# Fitting a minibinder to a LexA domain-containing protein

Our target is a LexA repressor DNA-binding domain-containing protein from Gemmatimonadota, possibly just one domain of it. The site lies along a helix near its N-terminus and takes in a neighbouring leucine-bearing turn.

Here is the target: MFEMNEVQSTVSEMQRNTFLRRIAEVSQEDPNRWVPVGIIGEELGLPYEVALAIVDRLREEGFVRRGGGGRLEPPHGPRVHILPQGVEHLRALDEGQNG

And here is our starting binder, 81 residues long: SILENETLMMRAAMALKNNPTVDPAMARRVLDMIERTAAKPKNYRRNFKVLLRAIIKKTKSPELRAKAERLYREIEALEAQ

Modelled complex:
Amino acid sequence: MFEMNEVQSTVSEMQRNTFLRRIAEVSQEDPNRWVPVGIIGEELGLPYEVALAIVDRLREEGFVRRGGGGRLEPPHGPRVHILPQGVEHLRALDEGQNG
Amino acid sequence: SILENETLMMRAAMALKNNPTVDPAMARRVLDMIERTAAKPKNYRRNFKVLLRAIIKKTKSPELRAKAERLYREIEALEAQ
């Protein structure tokens, strides 16, 4: 964990962005389509509790909204909807920075 | 694809965080991906440099270290343009 503070910060950023991109793909960017968090985490090889923490971060950032209802047990977990800000975040990543 | 590259980067970063040494097969996949894509995805250059520094520090392979050092210098040269 020594000089790994930079790696730790990068892990968190990569997890958040990769998870959001997979949500966007599964939902086809449709805000009316629910995506089970646990299924996304399983596909990405993430422990269930890590997937829940990533989703909480995405919700706090305004990229997704957690839906009501649905199955709460693994592997499904709560469901989320992608929000327009989440789609915009991914598009900004794909477009990169001004040179 | 973008998701495949992001997933490899994420898994590599997690492995580098969690282990004192680096799996040479993983490092080679990461280096090949960076070499293939380094000039194109400007938004990933910082992340590539983090991964490269970690590989340089942890690898026992002089070959992998030298390749990582070369790729790091190439990214810095692109950033200086």

Every structure and binding effect we discuss is computed, not measured.

The binder starts with two helices against the site. On helix 1, M10 lies among target M14, Q15, T18 and L46, while E6 pairs with target R21. On helix 3, V50 rests on target E6, V7 and T10, and three basic residues pair with target glutamates. Each step modifies the best design so far, which we call the reference.

## Step 1: K17->M

For this binder, K17->M is predicted to be binding-neutral. The lysine, on helix 1, lies against target Q8 and V11. Methionine keeps both contacts and adds target V7, suggesting that a long side chain can serve here without a charge. We keep the starting design.

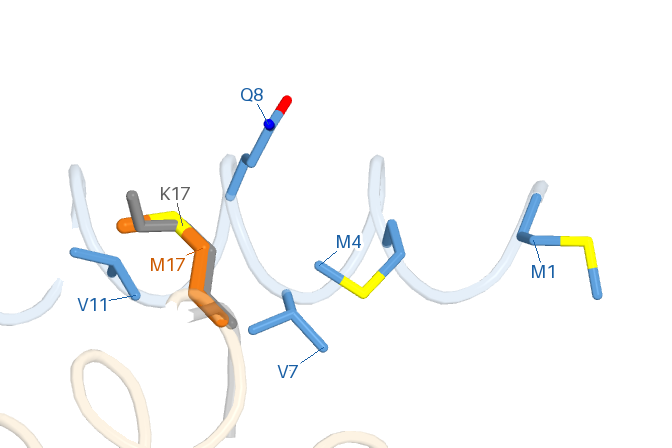
K17->M, with the old side chain in gray, the new one in orange, and target residues including V7, Q8 and V11 in blue. Here and below, any dashes link polar atoms that lie close in one sampled model; the description keeps to bonds found in a majority of the models.

## Step 2: M10->Y

With M10->Y, the binder is expected to hold the target far less firmly. Methionine fits among target M14, Q15, T18 and L46, whereas the tyrosine variant cannot be placed reliably. A flexible chain probably suits this space better than a bulky, rigid ring. Methionine stays.

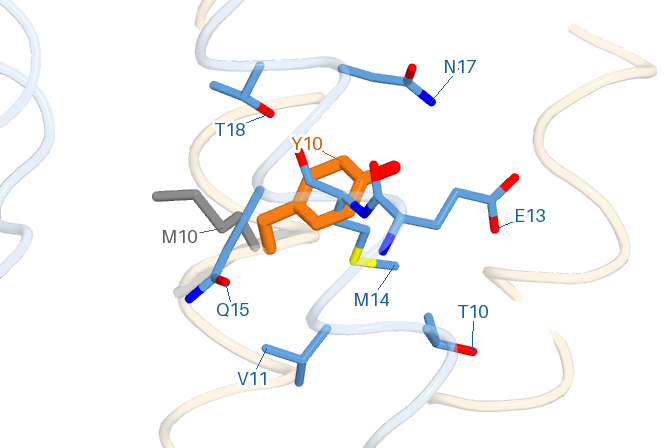
M10->Y laid onto the earlier pose, near target M14, Q15 and T18.

## Step 3: V50->G

Once V50->G is introduced, we have a much weaker binder in the prediction. Valine covers target E6, V7 and T10; with glycine, no convincing complex emerges. Glycine removes that packing surface and may also loosen helix 3, and we leave it behind.

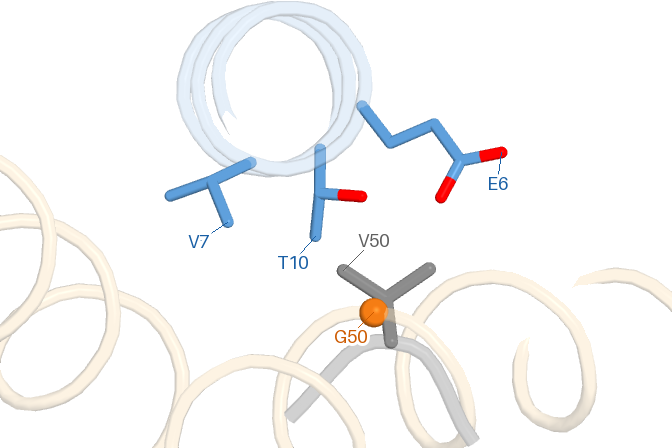
V50->G beside target E6, V7 and T10.

## Step 4: M9->N + K17->H + R46->Y

Should we make M9->N + K17->H + R46->Y, predicted recognition of the target deteriorates sharply. In the reference, binder M9 touches target M14, binder K17 meets target Q8 and V11, and binder R46 pairs with target E13. The variant's placement is uncertain. Lost packing or a lost charge pair could be responsible, but we cannot separate them.

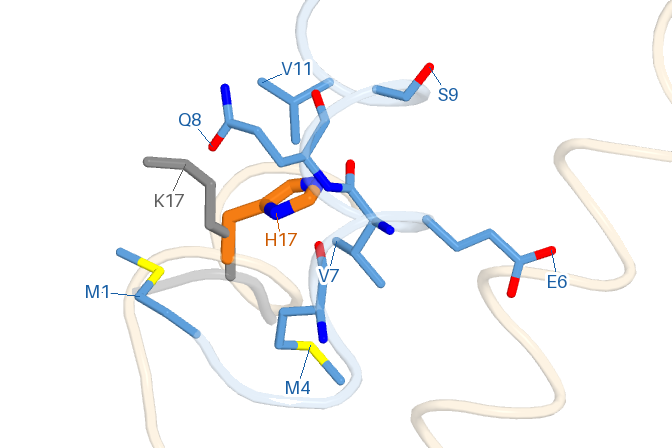
K17->H laid onto the earlier pose, near target V7, Q8 and V11.

## Step 5: A13->T + V50->I + K57->R

After A13->T + V50->I + K57->R, the binder shows a large loss in computed affinity. Binder A13 sits against target V11, binder V50 lies on the same target helix, and binder K57 pairs with target E3. All three side chains grow, and no dependable binding arrangement remains. Crowding is plausible, though we cannot say where.

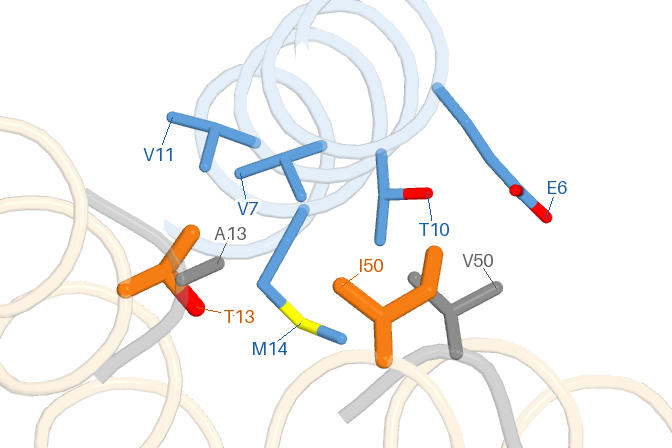
V50->I and A13->T with target E6, V7, T10, V11 and M14.

## Step 6: E6->D

For this binder, E6->D makes little difference to modelled binding. The shorter acid on helix 1 keeps the salt bridge to target R21, while its packing moves from that arginine to target T18. The charge may matter more than the reach. Our reference is still the starting design.

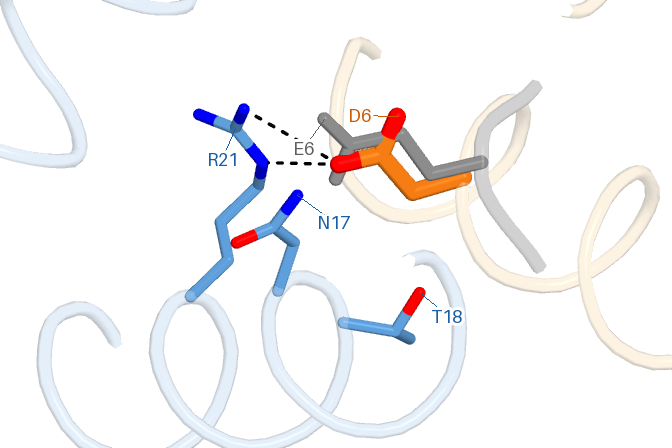
E6->D beside target N17, T18 and R21.

## Step 7: N47->H

With N47->H, the binder is predicted to hold the target more firmly. Asparagine on helix 3 touches target T10 and M14. Histidine keeps both and adds a hydrogen bond to target E13, a likely source of the gain. Elsewhere, binder K42 forms a backbone hydrogen bond with target G96. We carry H47 forward.

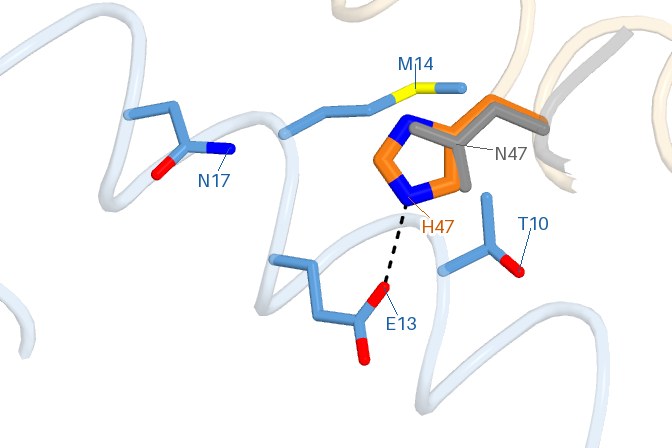
N47->H among target T10, E13, M14 and N17.

## Step 8: L3->E + K40->D + L51->W

Once L3->E + K40->D + L51->W is introduced, the binder is expected to become far weaker. Binder L3 and L51 rest on target R21 and M14 respectively, while binder K40 only grazes target G96 and Q97. With two new acids and a large ring, the variant has no trustworthy pose, so the cause stays unresolved. We keep none of them.

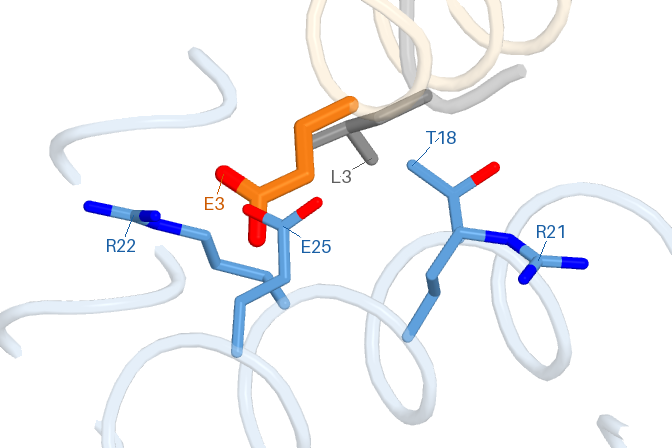
L3->E laid onto the earlier pose, near target T18, R21, R22 and E25.

## Step 9: T7->R + H47->V + F48->Y

Should we make T7->R + H47->V + F48->Y, modelled recognition deteriorates. Binder R7 gains a hydrogen bond to the backbone of target G45, but binder V47 keeps only target T10, losing target M14 and the bond to target E13. Neither ring at binder position 48 makes a lasting contact. The pose also shifts, drawing binder M10 off target M14 and T18. These losses may outweigh the new bond, and the reference stands.

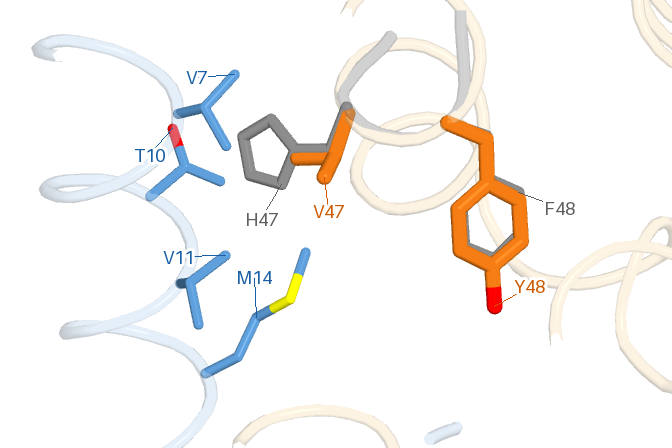
H47->V and F48->Y near target T10 and M14, with the old binder laid onto the new pose.

## Step 10: R11->H

After R11->H, the binder shows a large gain in predicted affinity. Both residues reach from helix 1 to hydrogen-bond with the backbone of target L44, but histidine also lies against target G45. A compact ring may suit the backbone that glycine leaves exposed. Other contacts rearrange too, with binder Y44 meeting target M14, so the benefit may not be purely local. H11 joins H47 in the reference.

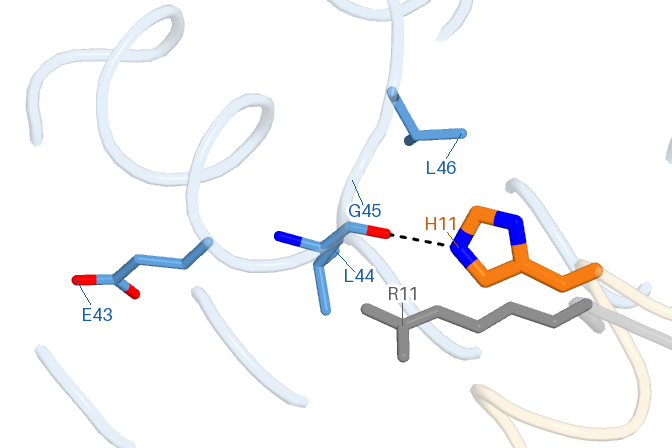
R11->H beside target E43, L44, G45 and L46.

## Step 11: V50->I

For this binder, V50->I hinders computed binding. Isoleucine touches target E6 and V7 just as valine does, yet helix 1 loses contacts, including the hydrogen bond from binder K17 to target Q8. Perhaps the extra carbon nudges the binder out of its fit. We keep valine.

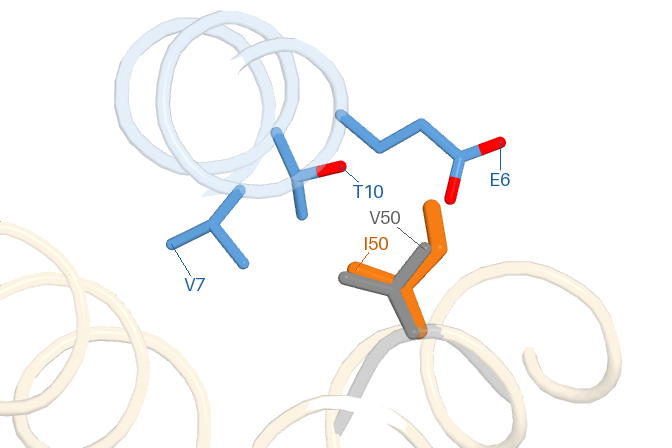
V50->I against target E6, V7 and T10.

## Step 12: M9->V + Y44->I + V50->Y

With M9->V + Y44->I + V50->Y, the binder is modelled as holding the target much less firmly. Binder M9 and Y44 both cover target M14, and that tyrosine also bonds to target N17. The substitutions shorten both and put a large ring where valine meets target E6 and V7. No reliable complex results, and any of the three could contribute.

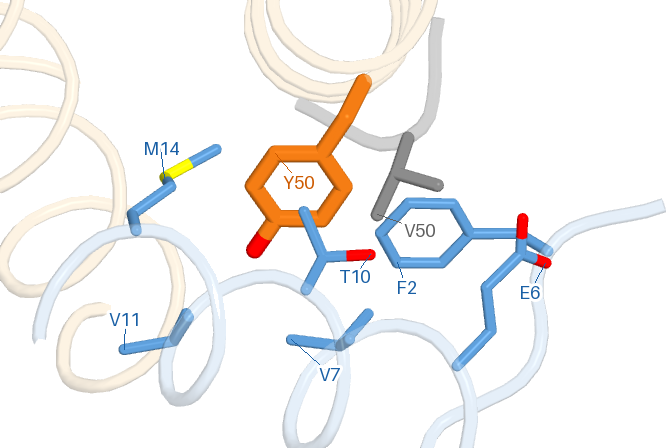
V50->Y with nearby target residues, including E6, V7 and T10.

## Step 13: T7->I + H11->R + P41->G

Once T7->I + H11->R + P41->G is introduced, the binder is predicted to be neither tighter nor weaker. Arginine loses histidine's backbone bond and its contact with target G45, while binder I7 now rests on target L44. Binder position 41, in a loop, remains marginal. Given step 10, the isoleucine may be compensating, although nothing isolates its effect. The reference is unchanged.

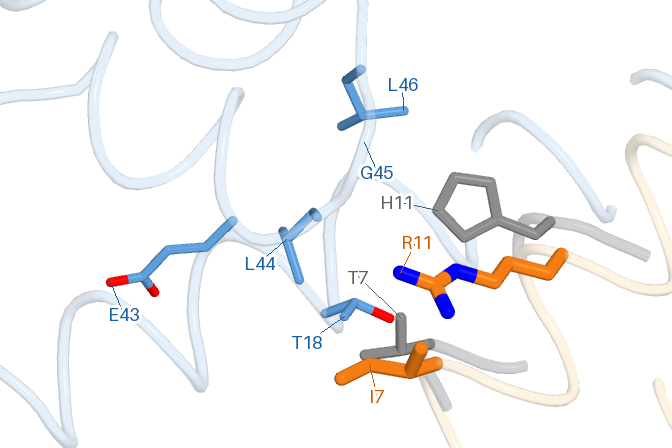
H11->R and T7->I near target T18, E43, L44 and G45.

## Step 14: Y44->F

Should we make Y44->F, recognition is expected to deteriorate. Tyrosine on helix 3 lies on target M14 and hydrogen-bonds to target N17. Phenylalanine lacks only the hydroxyl, yet it maintains neither contact, suggesting that the bond holds the ring in place. Tyrosine stays.

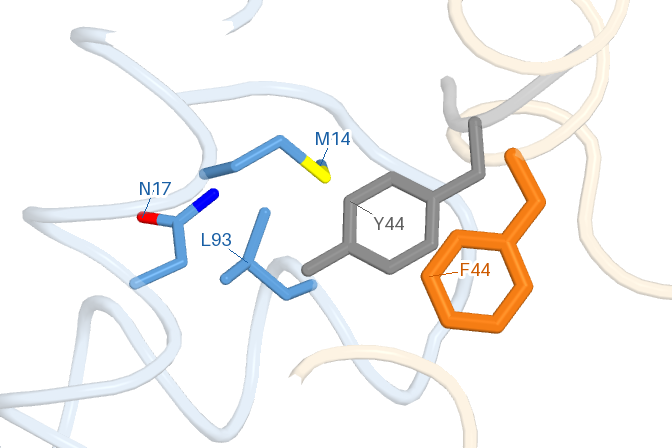
Y44->F with target M14, N17 and L93.

## Step 15: H11->L + P24->A + H47->D

After H11->L + P24->A + H47->D, computed affinity falls far below that of the reference. Leucine's side chain cannot bond to the backbone of target L44 and only skims that turn. Aspartate gives up hydrogen bonds to target T10 and E13 and brings a negative charge close to that glutamate. Binder position 24, on helix 2, makes no consistent contact either way. The two histidine replacements are the likelier causes, in unknown proportion.

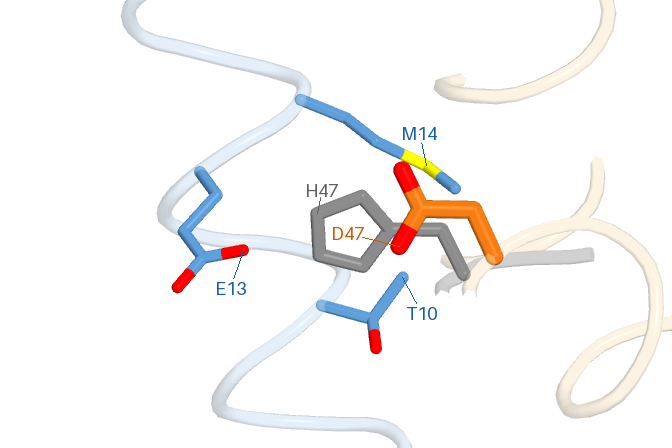
H47->D beside target T10, E13 and M14.

## Step 16: I2->K + M10->E + V50->Y

For this binder, I2->K + M10->E + V50->Y severely hinders predicted binding. With no credible pose, we can only reason from the old contacts. Lysine would bring positive charge toward target R21, glutamate would bury an acid near target M14 and L46, and tyrosine might crowd target E6 and V7. We carry none forward.

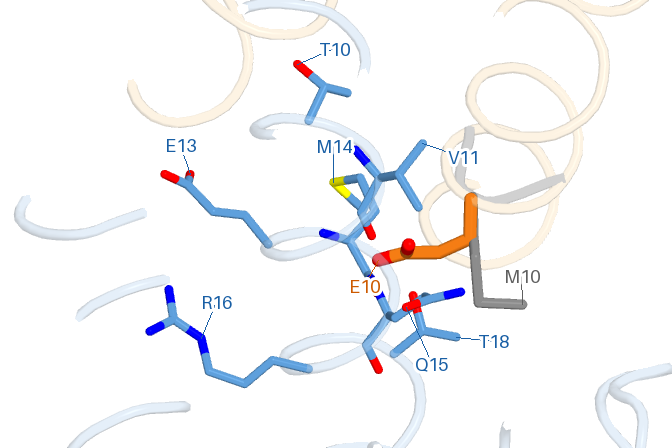
M10->E laid onto the earlier pose, near target M14, Q15 and T18.

## Step 17: K57->Y

With K57->Y, the binder is expected to hold the target about as firmly. On helix 3, a salt bridge to target E3 gives way to packing against target F2, which binder A54 and K58 now touch as well. It looks like an even trade, and the reference keeps its lysine.

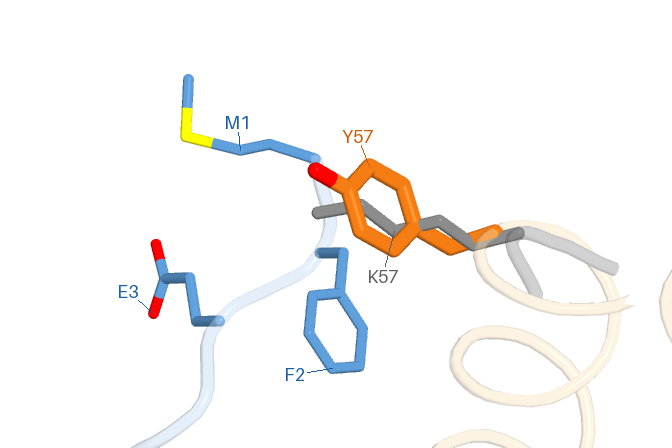
K57->Y beside target M1, F2 and E3.

## Step 18: P41->N + R46->K + R53->L

Once P41->N + R46->K + R53->L is introduced, we have a tighter binder in the prediction. In the binder's loop, proline only brushes target G96, whereas asparagine touches and hydrogen-bonds to target Q97. Binder position 46 stays peripheral, and binder L53 gives up the salt bridge to target E6. The new loop bond is a plausible explanation, but the credit belongs to the set, and we keep all three.

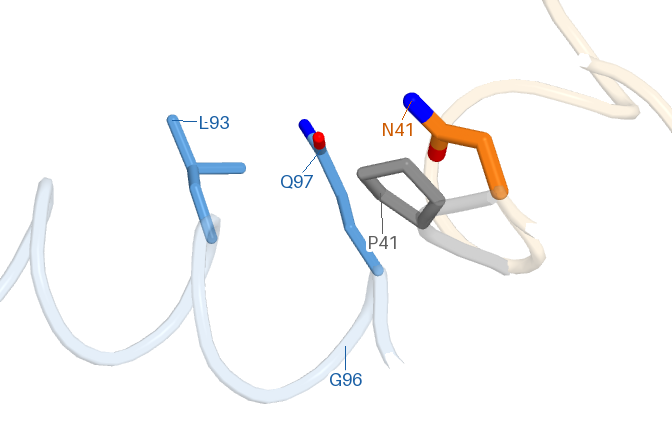
P41->N near target L93, G96 and Q97.

## The resulting design

The best design overall carries R11->H + P41->N + R46->K + N47->H + R53->L. Its interface is modelled with confidence, and it is predicted to bind far better than the start.

Here is its sequence: SILENETLMMHAAMALKNNPTVDPAMARRVLDMIERTAAKNKNYRKHFKVLLLAIIKKTKSPELRAKAERLYREIEALEAQ

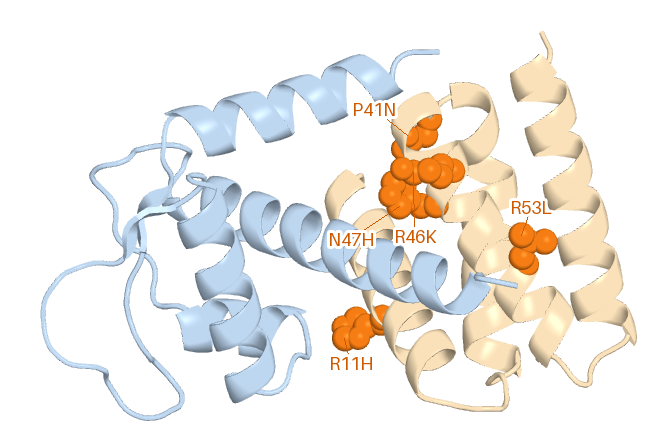
The whole final complex, with the target in pale blue, the binder in pale orange, and side chains that differ from the start as orange spheres.

## What this target wants

The predictions favor a closely fitted nonpolar centre: flexible binder M10 between the target helix and target L46, and binder V50 against target E6 and V7. Size matters at position 50, where both glycine and isoleucine do worse.

Around that centre, they favor rings that both pack and hydrogen-bond: binder H11 at target L44 and G45, binder Y44 at target M14 and N17, and binder H47 at target T10 and E13. Either acid at binder position 6 can pair with target R21, and binder N41 may add a useful bond to target Q97. Binder positions 17 and 57 are more forgiving, accepting methionine and tyrosine respectively.

In the binder, the predictions argue against tyrosine at position 10 and against removing the hydroxyl of Y44. Less certainly, because the evidence comes from combined substitutions, they also disfavor an acid at position 10 or 47 and a large ring at position 50.